# Reading the interface between a nanobody and a STAS domain

The starting design was a 124-residue nanobody seated against the helices and an adjoining loop of a STAS domain-containing protein from Streptomyces. All structures and outcomes described here were predicted by computation, and none was measured experimentally.

Target sequence: MLLVTHRSDRAVVIALRGEVDLESVEPLRLALDREARQGGVPVVLDLSAVGFADTAMINVLLRARPGLGDRLRLAAPSALVMRLLRVLSLDEVFTIRAGRAACLDV

Starting nanobody: EVQLVESGGGLVQPGGSLTLSCAASGFTVSSYSIAWYRQAPGKKRELVAGILFLGDTYYMDSVKGRFTISRDNAKNSVYLQMNSLRAEDTAVYYCATRFVDEDDDDPDSIKTLWGQGTLVTVSS

Residues are numbered sequentially along each chain, without an antibody numbering scheme.

The nanobody's binding loops divided the site between them. In CDR2, Leu52, Phe53 and Tyr58 covered a largely nonpolar patch formed by target Thr55, Leu62, Leu88, Leu90 and Val93, while Asp56 paired with target Arg63. Ser33 of CDR1 rested on target Leu88. In CDR3, Pro107, Asp108 and Ile110 met the helix carrying target Arg83, Arg86 and Val87, and Arg98 reached the target's acidic Asp91 and Glu92.

Each mutant was built from and compared with the working design, meaning the best one found up to that point.

## 1. L52Q/R98T

The L52Q/R98T mutant was expected to be a weaker binder and was set aside. Binder Leu52 had packed against target Leu62 and Leu88. Binder Arg98 had lain across target Val87 and Ser89, hydrogen-bonded to the Arg86 backbone and formed salt bridges with Asp91 and Glu92. The mutant could not be placed reliably. Either a polar glutamine among leucines or a short, uncharged threonine could have been responsible.

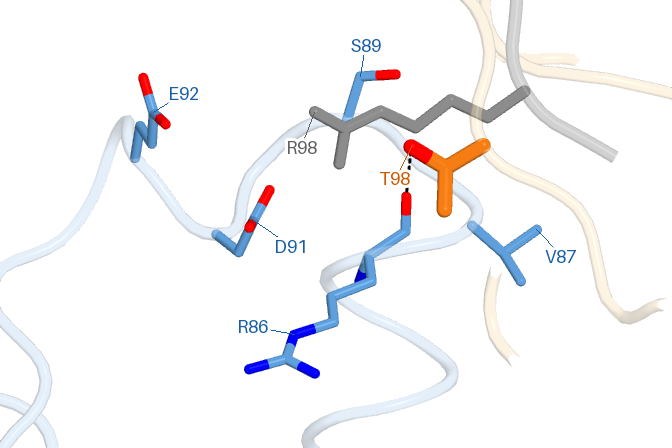
R98T is shown with the old side chain in gray, the new one in orange, and target Arg86, Val87, Ser89, Asp91 and Glu92 in blue. The close-ups each come from a single predicted structure, whose polar contacts are dashed; the text goes by what most predictions agree on, which may be fewer bonds.

## 2. R98F

R98F alone also gave a weaker predicted binder, with no dependable binding geometry. Phenylalanine offers bulk but neither a positive charge nor a side-chain hydrogen-bond donor, so it probably could not stand in for arginine beside the target's acidic loop.

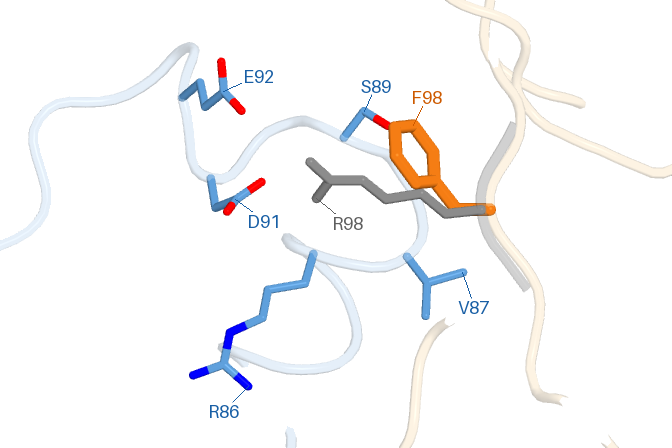
R98F is overlaid on the earlier design's pose near target Arg86, Asp91 and Glu92.

## 3. L54G/Y59I

With L54G/Y59I, the nanobody was expected to be a stronger binder, and it became the working design. Binder Leu54 had only grazed target Thr55, and glycine made no consistent contact. Isoleucine, like the tyrosine before it, merely brushed target Arg65. Nearby, binder Leu52 gained packing against target Leu90. CDR2 may have settled differently, but the swapped residues' own contacts did not explain the gain.

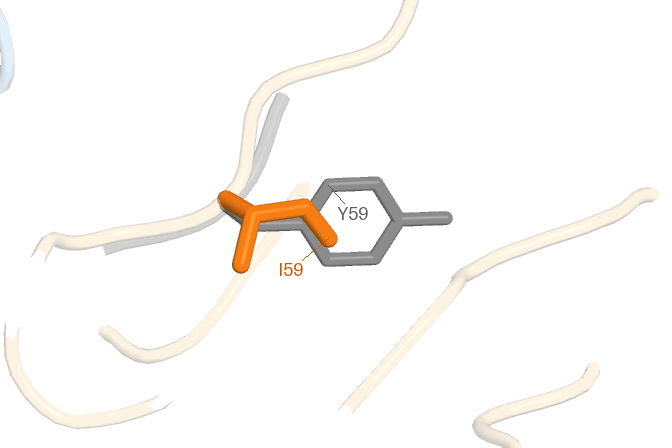
Y59I is shown with no target residue near enough to be drawn.

## 4. D56A/V100I

D56A/V100I was expected to strengthen binding, and both swaps were carried forward. Alanine gave up the salt bridge to target Arg63 and lightly touched Asn59 and Leu62. Binder Val100 had skimmed target Arg83 and Val87, whereas the larger isoleucine packed against Arg83. Hydrogen bonds also appeared from binder Tyr37 to target Glu92 and from binder Arg98 to target Ser89. Neither swap could be credited alone, but the lost salt bridge was evidently dispensable.

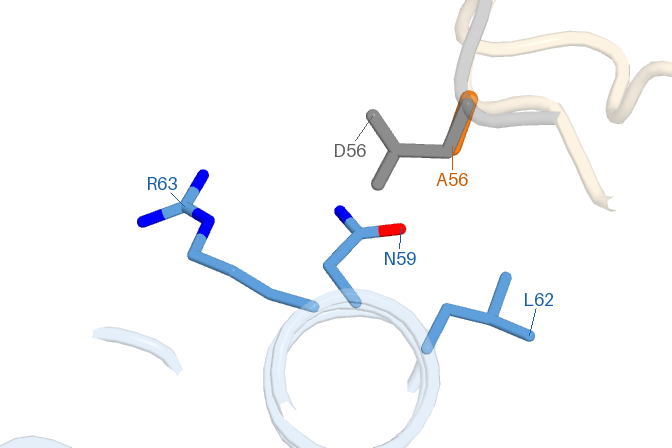
D56A is shown beside target Asn59, Leu62 and Arg63.

## 5. Y58F/I59R

Y58F/I59R was expected to bind about as well as the working design and was not adopted. Phenylalanine kept the tyrosine's packing against target Leu90 and Val93, though not Leu62, and arginine only grazed target Arg65, as isoleucine had. The hydrogen bonds gained in mutant 4 disappeared, along with the salt bridge from binder Arg98 to target Glu92, suggesting that these were not essential.

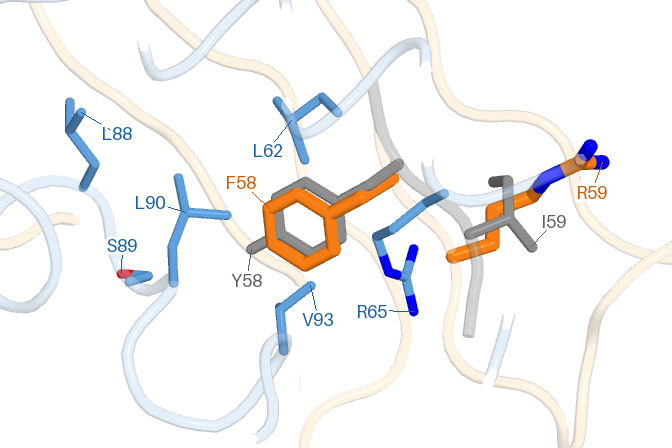
Y58F/I59R is shown with target Leu62, Arg65, Leu90 and Val93.

## 6. R98W

R98W was expected to be a much weaker binder. No reliable placement was found for it. A rigid, neutral indole seemed a poor substitute for a flexible arginine that could reach both the backbone of target Arg86 and the acidic loop.

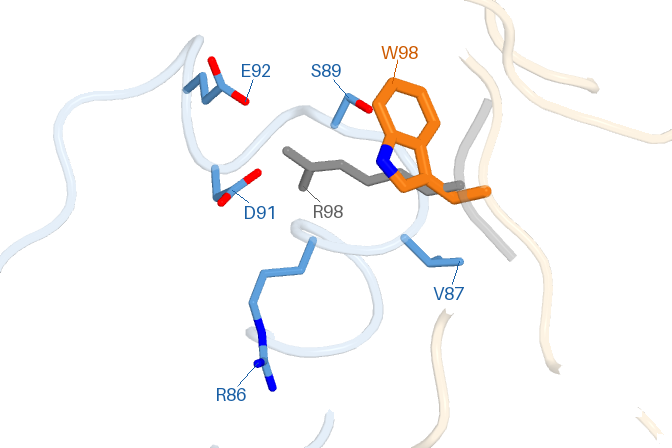
R98W is superimposed on the earlier design's pose beside target Arg86, Asp91 and Glu92.

## 7. G54L/I110P

A weaker binder was predicted for G54L/I110P. The restored leucine again grazed target Thr55, and proline packed against target Arg86 and Val87 as isoleucine had. Binder Tyr37 lost its hydrogen bond to target Glu92, but mutant 5 had tolerated that. The contacts explained little, although both swaps could have restricted the backbone.

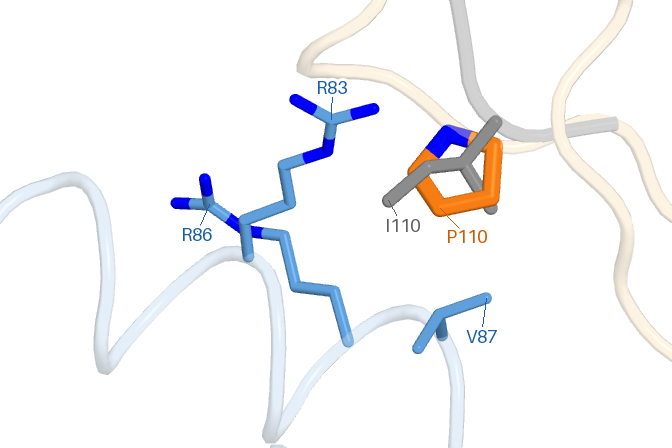
I110P is shown next to target Arg83, Arg86 and Val87.

## 8. S33L/F99L

S33L/F99L was expected to bind far more weakly, and its position on the target was uncertain. Binder Ser33 had sat directly against target Leu88, where leucine may not have fitted. Binder Phe99 had scarcely reached target Val87, but it might have supported the shape of CDR3.

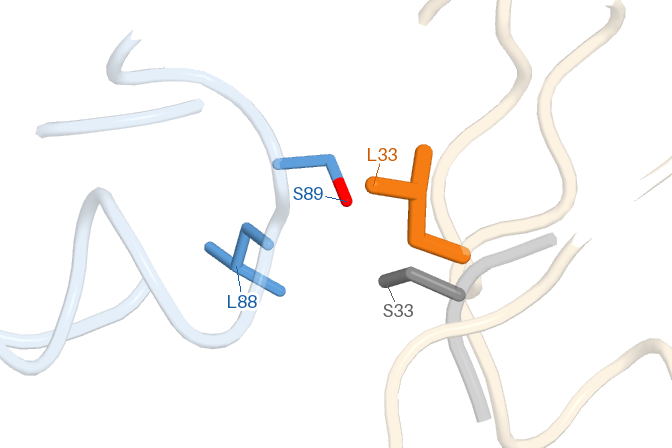
S33L is shown with target Leu88 and Ser89.

## 9. I59Y/D108Y

The I59Y/D108Y mutant was expected to be a weaker binder. Binder position 59 remained at the fringe of target Arg65. Binder Asp108, by then only brushing target Arg83 and Arg86, gave way to a ring that packed against Ala79 and Arg83, while binder Met60 lost its packing against target Val93. Removing a negative charge near arginines, or undoing the earlier Y59I, may have outweighed the new contact.

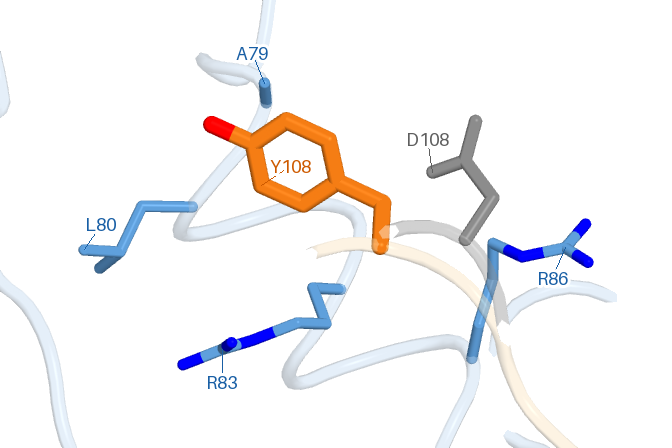
D108Y is shown near target Ala79, Leu80, Arg83 and Arg86.

## 10. Y58E/R98W

Y58E/R98W gave a much weaker predicted binder that could not be positioned with confidence. Glutamate put a charge where binder Tyr58 had covered target Leu62, Leu90 and Val93, a likely mismatch. However, R98W had been very damaging alone, so the cost of Y58E could not be separated out.

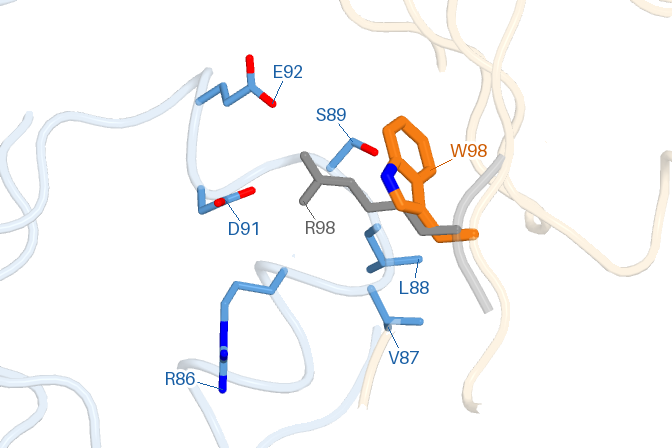
R98W is laid onto the earlier design's pose along target Arg86 to Ser89, Asp91 and Glu92.

## 11. L52F/F53I

L52F/F53I was expected to be a far weaker binder. The new Phe52 kept leucine's contacts with target Leu62 and Leu88 and added Thr55, Ile58 and Asn59. Binder Ile53 lost the old ring's hold on target Thr55 and Leu88, and binder Tyr37 lost its bond to target Glu92. Broader contact did not guarantee improvement, perhaps because bulk at position 52 displaced the loop.

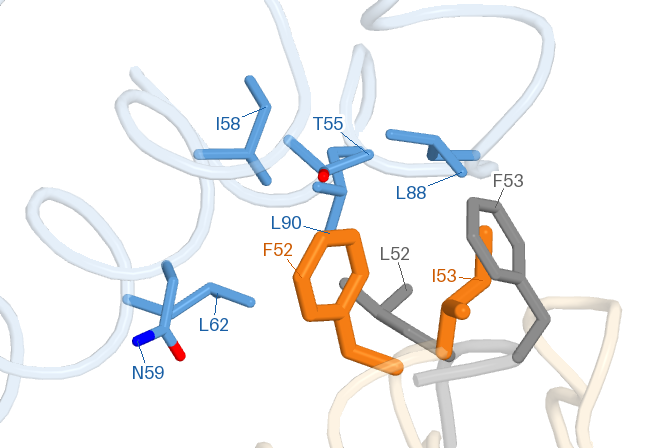
L52F/F53I is shown against target Thr55, Ile58, Asn59, Leu62 and Leu88.

## 12. F53G/Y58V

For F53G/Y58V, predicted binding was again much weaker, and no trustworthy complex emerged. The swaps removed the rings that had covered target Thr55 and Leu88 on one side and Leu62, Leu90 and Val93 on the other. A glycine beside binder Gly54 may also have left CDR2 too flexible.

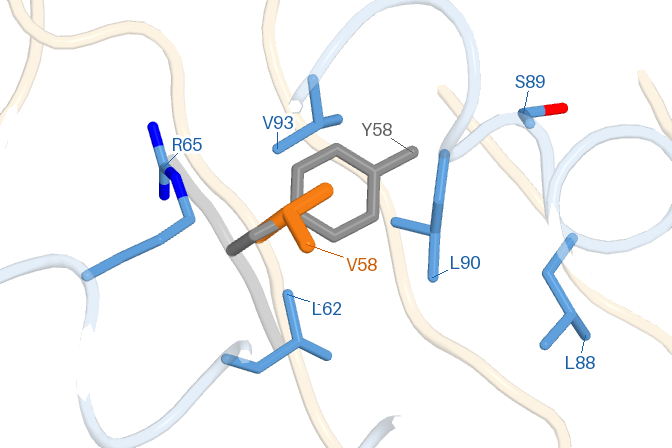
Y58V is overlaid on the earlier design's pose near target Leu62, Leu90 and Val93.

## 13. F53Y/I110G

F53Y/I110G was expected to be a much weaker binder. Tyrosine added a hydroxyl to the ring that had met target Thr55 and Leu88, while glycine removed the side chain that had lain against target Arg86 and Val87. With no reliable structure, the contribution of each swap remained unclear.

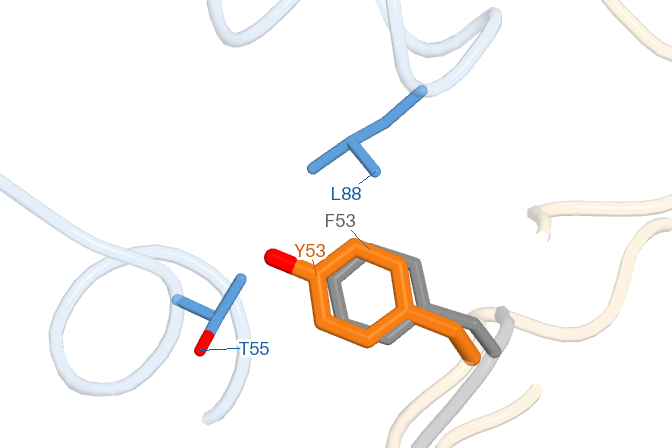
F53Y is shown beside target Thr55 and Leu88.

## 14. L52N/P107D

Expected binding fell sharply with L52N/P107D. Asparagine still met target Leu62 and hydrogen-bonded to Asn59, but lost leucine's packing against Leu88. Aspartate preserved proline's backbone hydrogen bond to target Arg83. Elsewhere, binder Ala56 gained packing against target Leu62, and binder Tyr37 lost its bond to target Glu92. An amide in a nonpolar patch and the loss of proline's rigidity were both plausible costs.

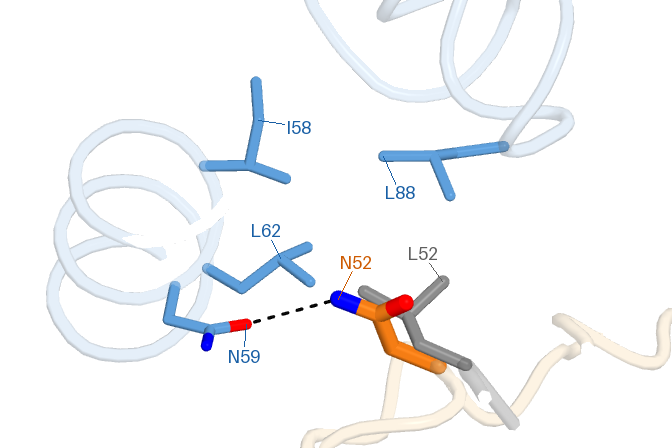
L52N is shown among target Ile58, Asn59, Leu62 and Leu88.

## 15. D108I

On its own, D108I was expected to make a weaker binder. Isoleucine packed against target Arg83, where aspartate had only skimmed Arg83 and Arg86. Target Ser89 gained a backbone hydrogen bond from binder Tyr58 but lost its bond with binder Arg98. This single swap suggested that a negative charge near the arginines was worth more than added packing.

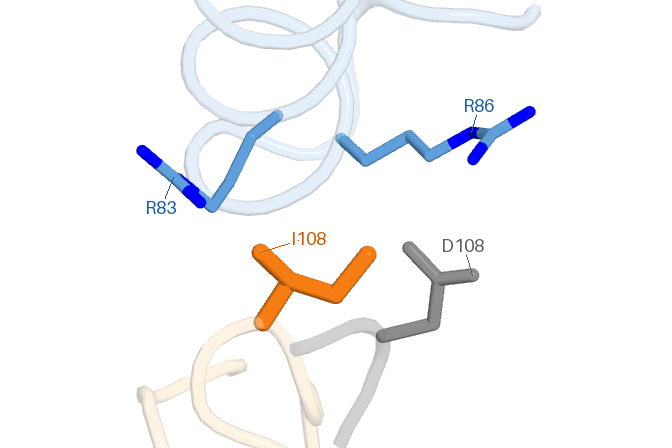
D108I is shown with target Arg83 and Arg86.

## 16. I100L/D108L

I100L/D108L was likewise expected to be a weaker binder. Both leucines packed against target Arg83, with binder Leu100 also reaching target Val87 and binder Leu108 reaching target Ala79. Binder Ile110, however, lost its contact with target Val87. The result again fitted a preference for aspartate at position 108, though I100L may have contributed.

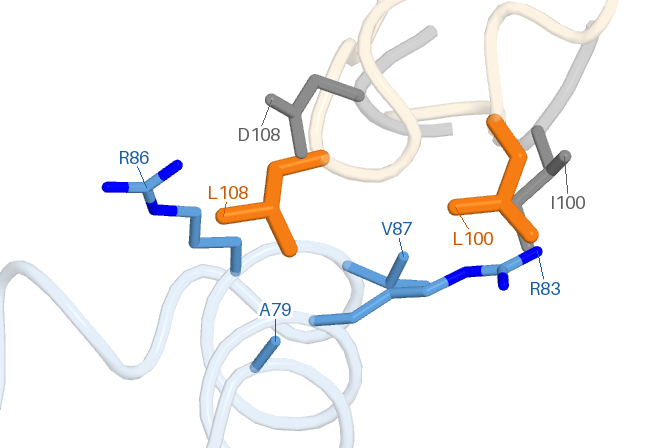
I100L/D108L is shown beside target Ala79, Arg83, Arg86 and Val87.

## 17. F53P/Y58F

F53P/Y58F was expected to be a stronger binder and became the working design. Proline only grazed target Leu88, where the old ring had packed against both Thr55 and Leu88. Binder Phe58 kept target Leu90 and Val93, and the same polar contacts disappeared as in mutant 5. Binder Ser33 gained a hydrogen bond to the backbone of target Leu88. Proline may have favored a useful loop shape, but neither swap was tested alone.

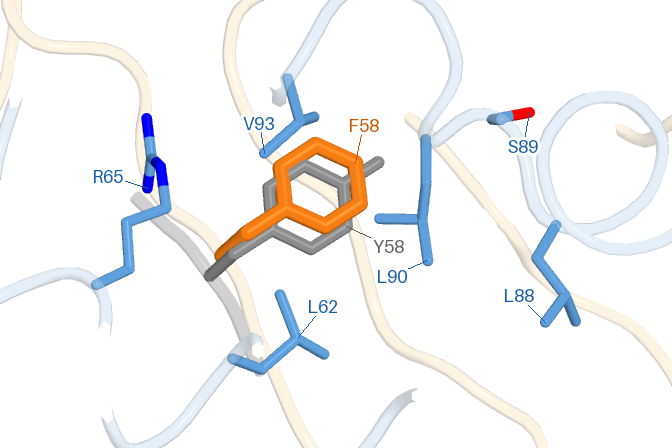
Y58F is shown near target Leu62, Leu90 and Val93.

## 18. L52V

L52V gave a stronger predicted binder and was kept. Leucine had packed against target Leu62, Leu88 and Leu90, whereas valine retained only Leu62. In exchange, binder Pro53 packed against target Leu88, and the backbones of binder Pro53 and Gly54 hydrogen-bonded to target Asn59 and Arg63, respectively. The shorter, still nonpolar side chain probably let CDR2 sit closer to the helix.

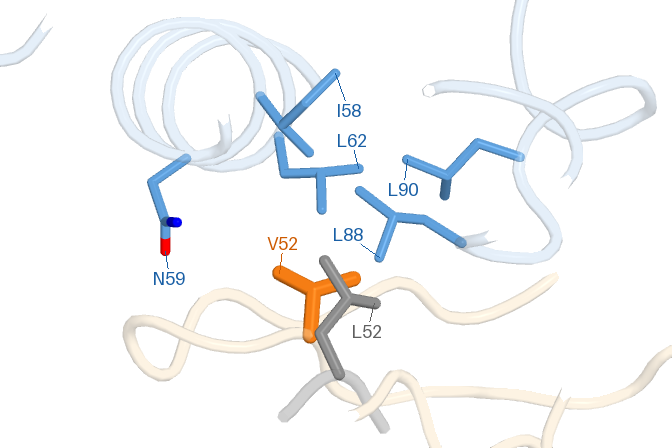
L52V is shown with target Asn59, Leu62, Leu88 and Leu90.

## The final design and what the target favored

Mutant 18 was the best design overall. It carried L52V/F53P/L54G/D56A/Y58F/Y59I/V100I and was expected to be a much stronger binder than the starting nanobody.

Final sequence: EVQLVESGGGLVQPGGSLTLSCAASGFTVSSYSIAWYRQAPGKKRELVAGIVPGGATFIMDSVKGRFTISRDNAKNSVYLQMNSLRAEDTAVYYCATRFIDEDDDDPDSIKTLWGQGTLVTVSS

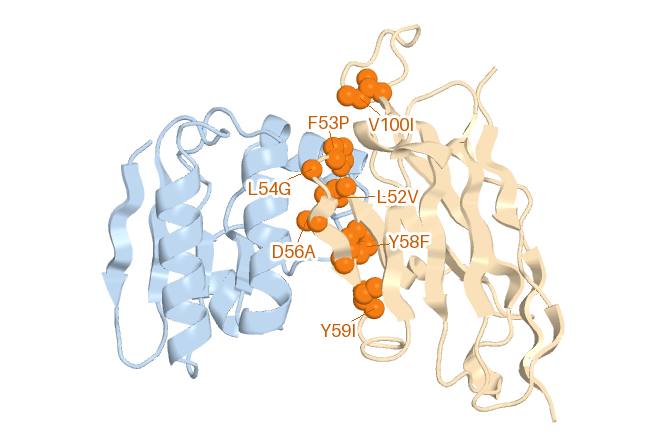
The whole final complex is shown with the target in pale blue, the binder in pale orange and the side chains that differ from the start as orange spheres.

In the confidently modelled final interface, CDR2 relied heavily on its backbone, which hydrogen-bonded to target Asn59, Arg63 and Arg65. The predictions favored compact residues along binder positions 52 to 54 and at 56, with a small aliphatic side chain at 52 against target Leu62. They also favored keeping an aromatic ring at binder position 58 over target Leu62, Leu90 and Val93, with no need for its hydroxyl.

In CDR3, the predictions favored complementary charge. Binder Arg98 held the backbone of target Arg86 and paired with target Asp91, while binder Asp108 ended up paired with target Arg83. Every mutant that replaced either one fared worse, including the single swaps.

The clearest thing to avoid was therefore trading those charges for hydrophobic bulk. More tentatively, since the evidence came from paired swaps, the predictions disfavored a bulky or polar side chain at binder position 52, and favored keeping binder Ser33 small beside target Leu88 and binder Ile110 packed against target Arg86 and Val87.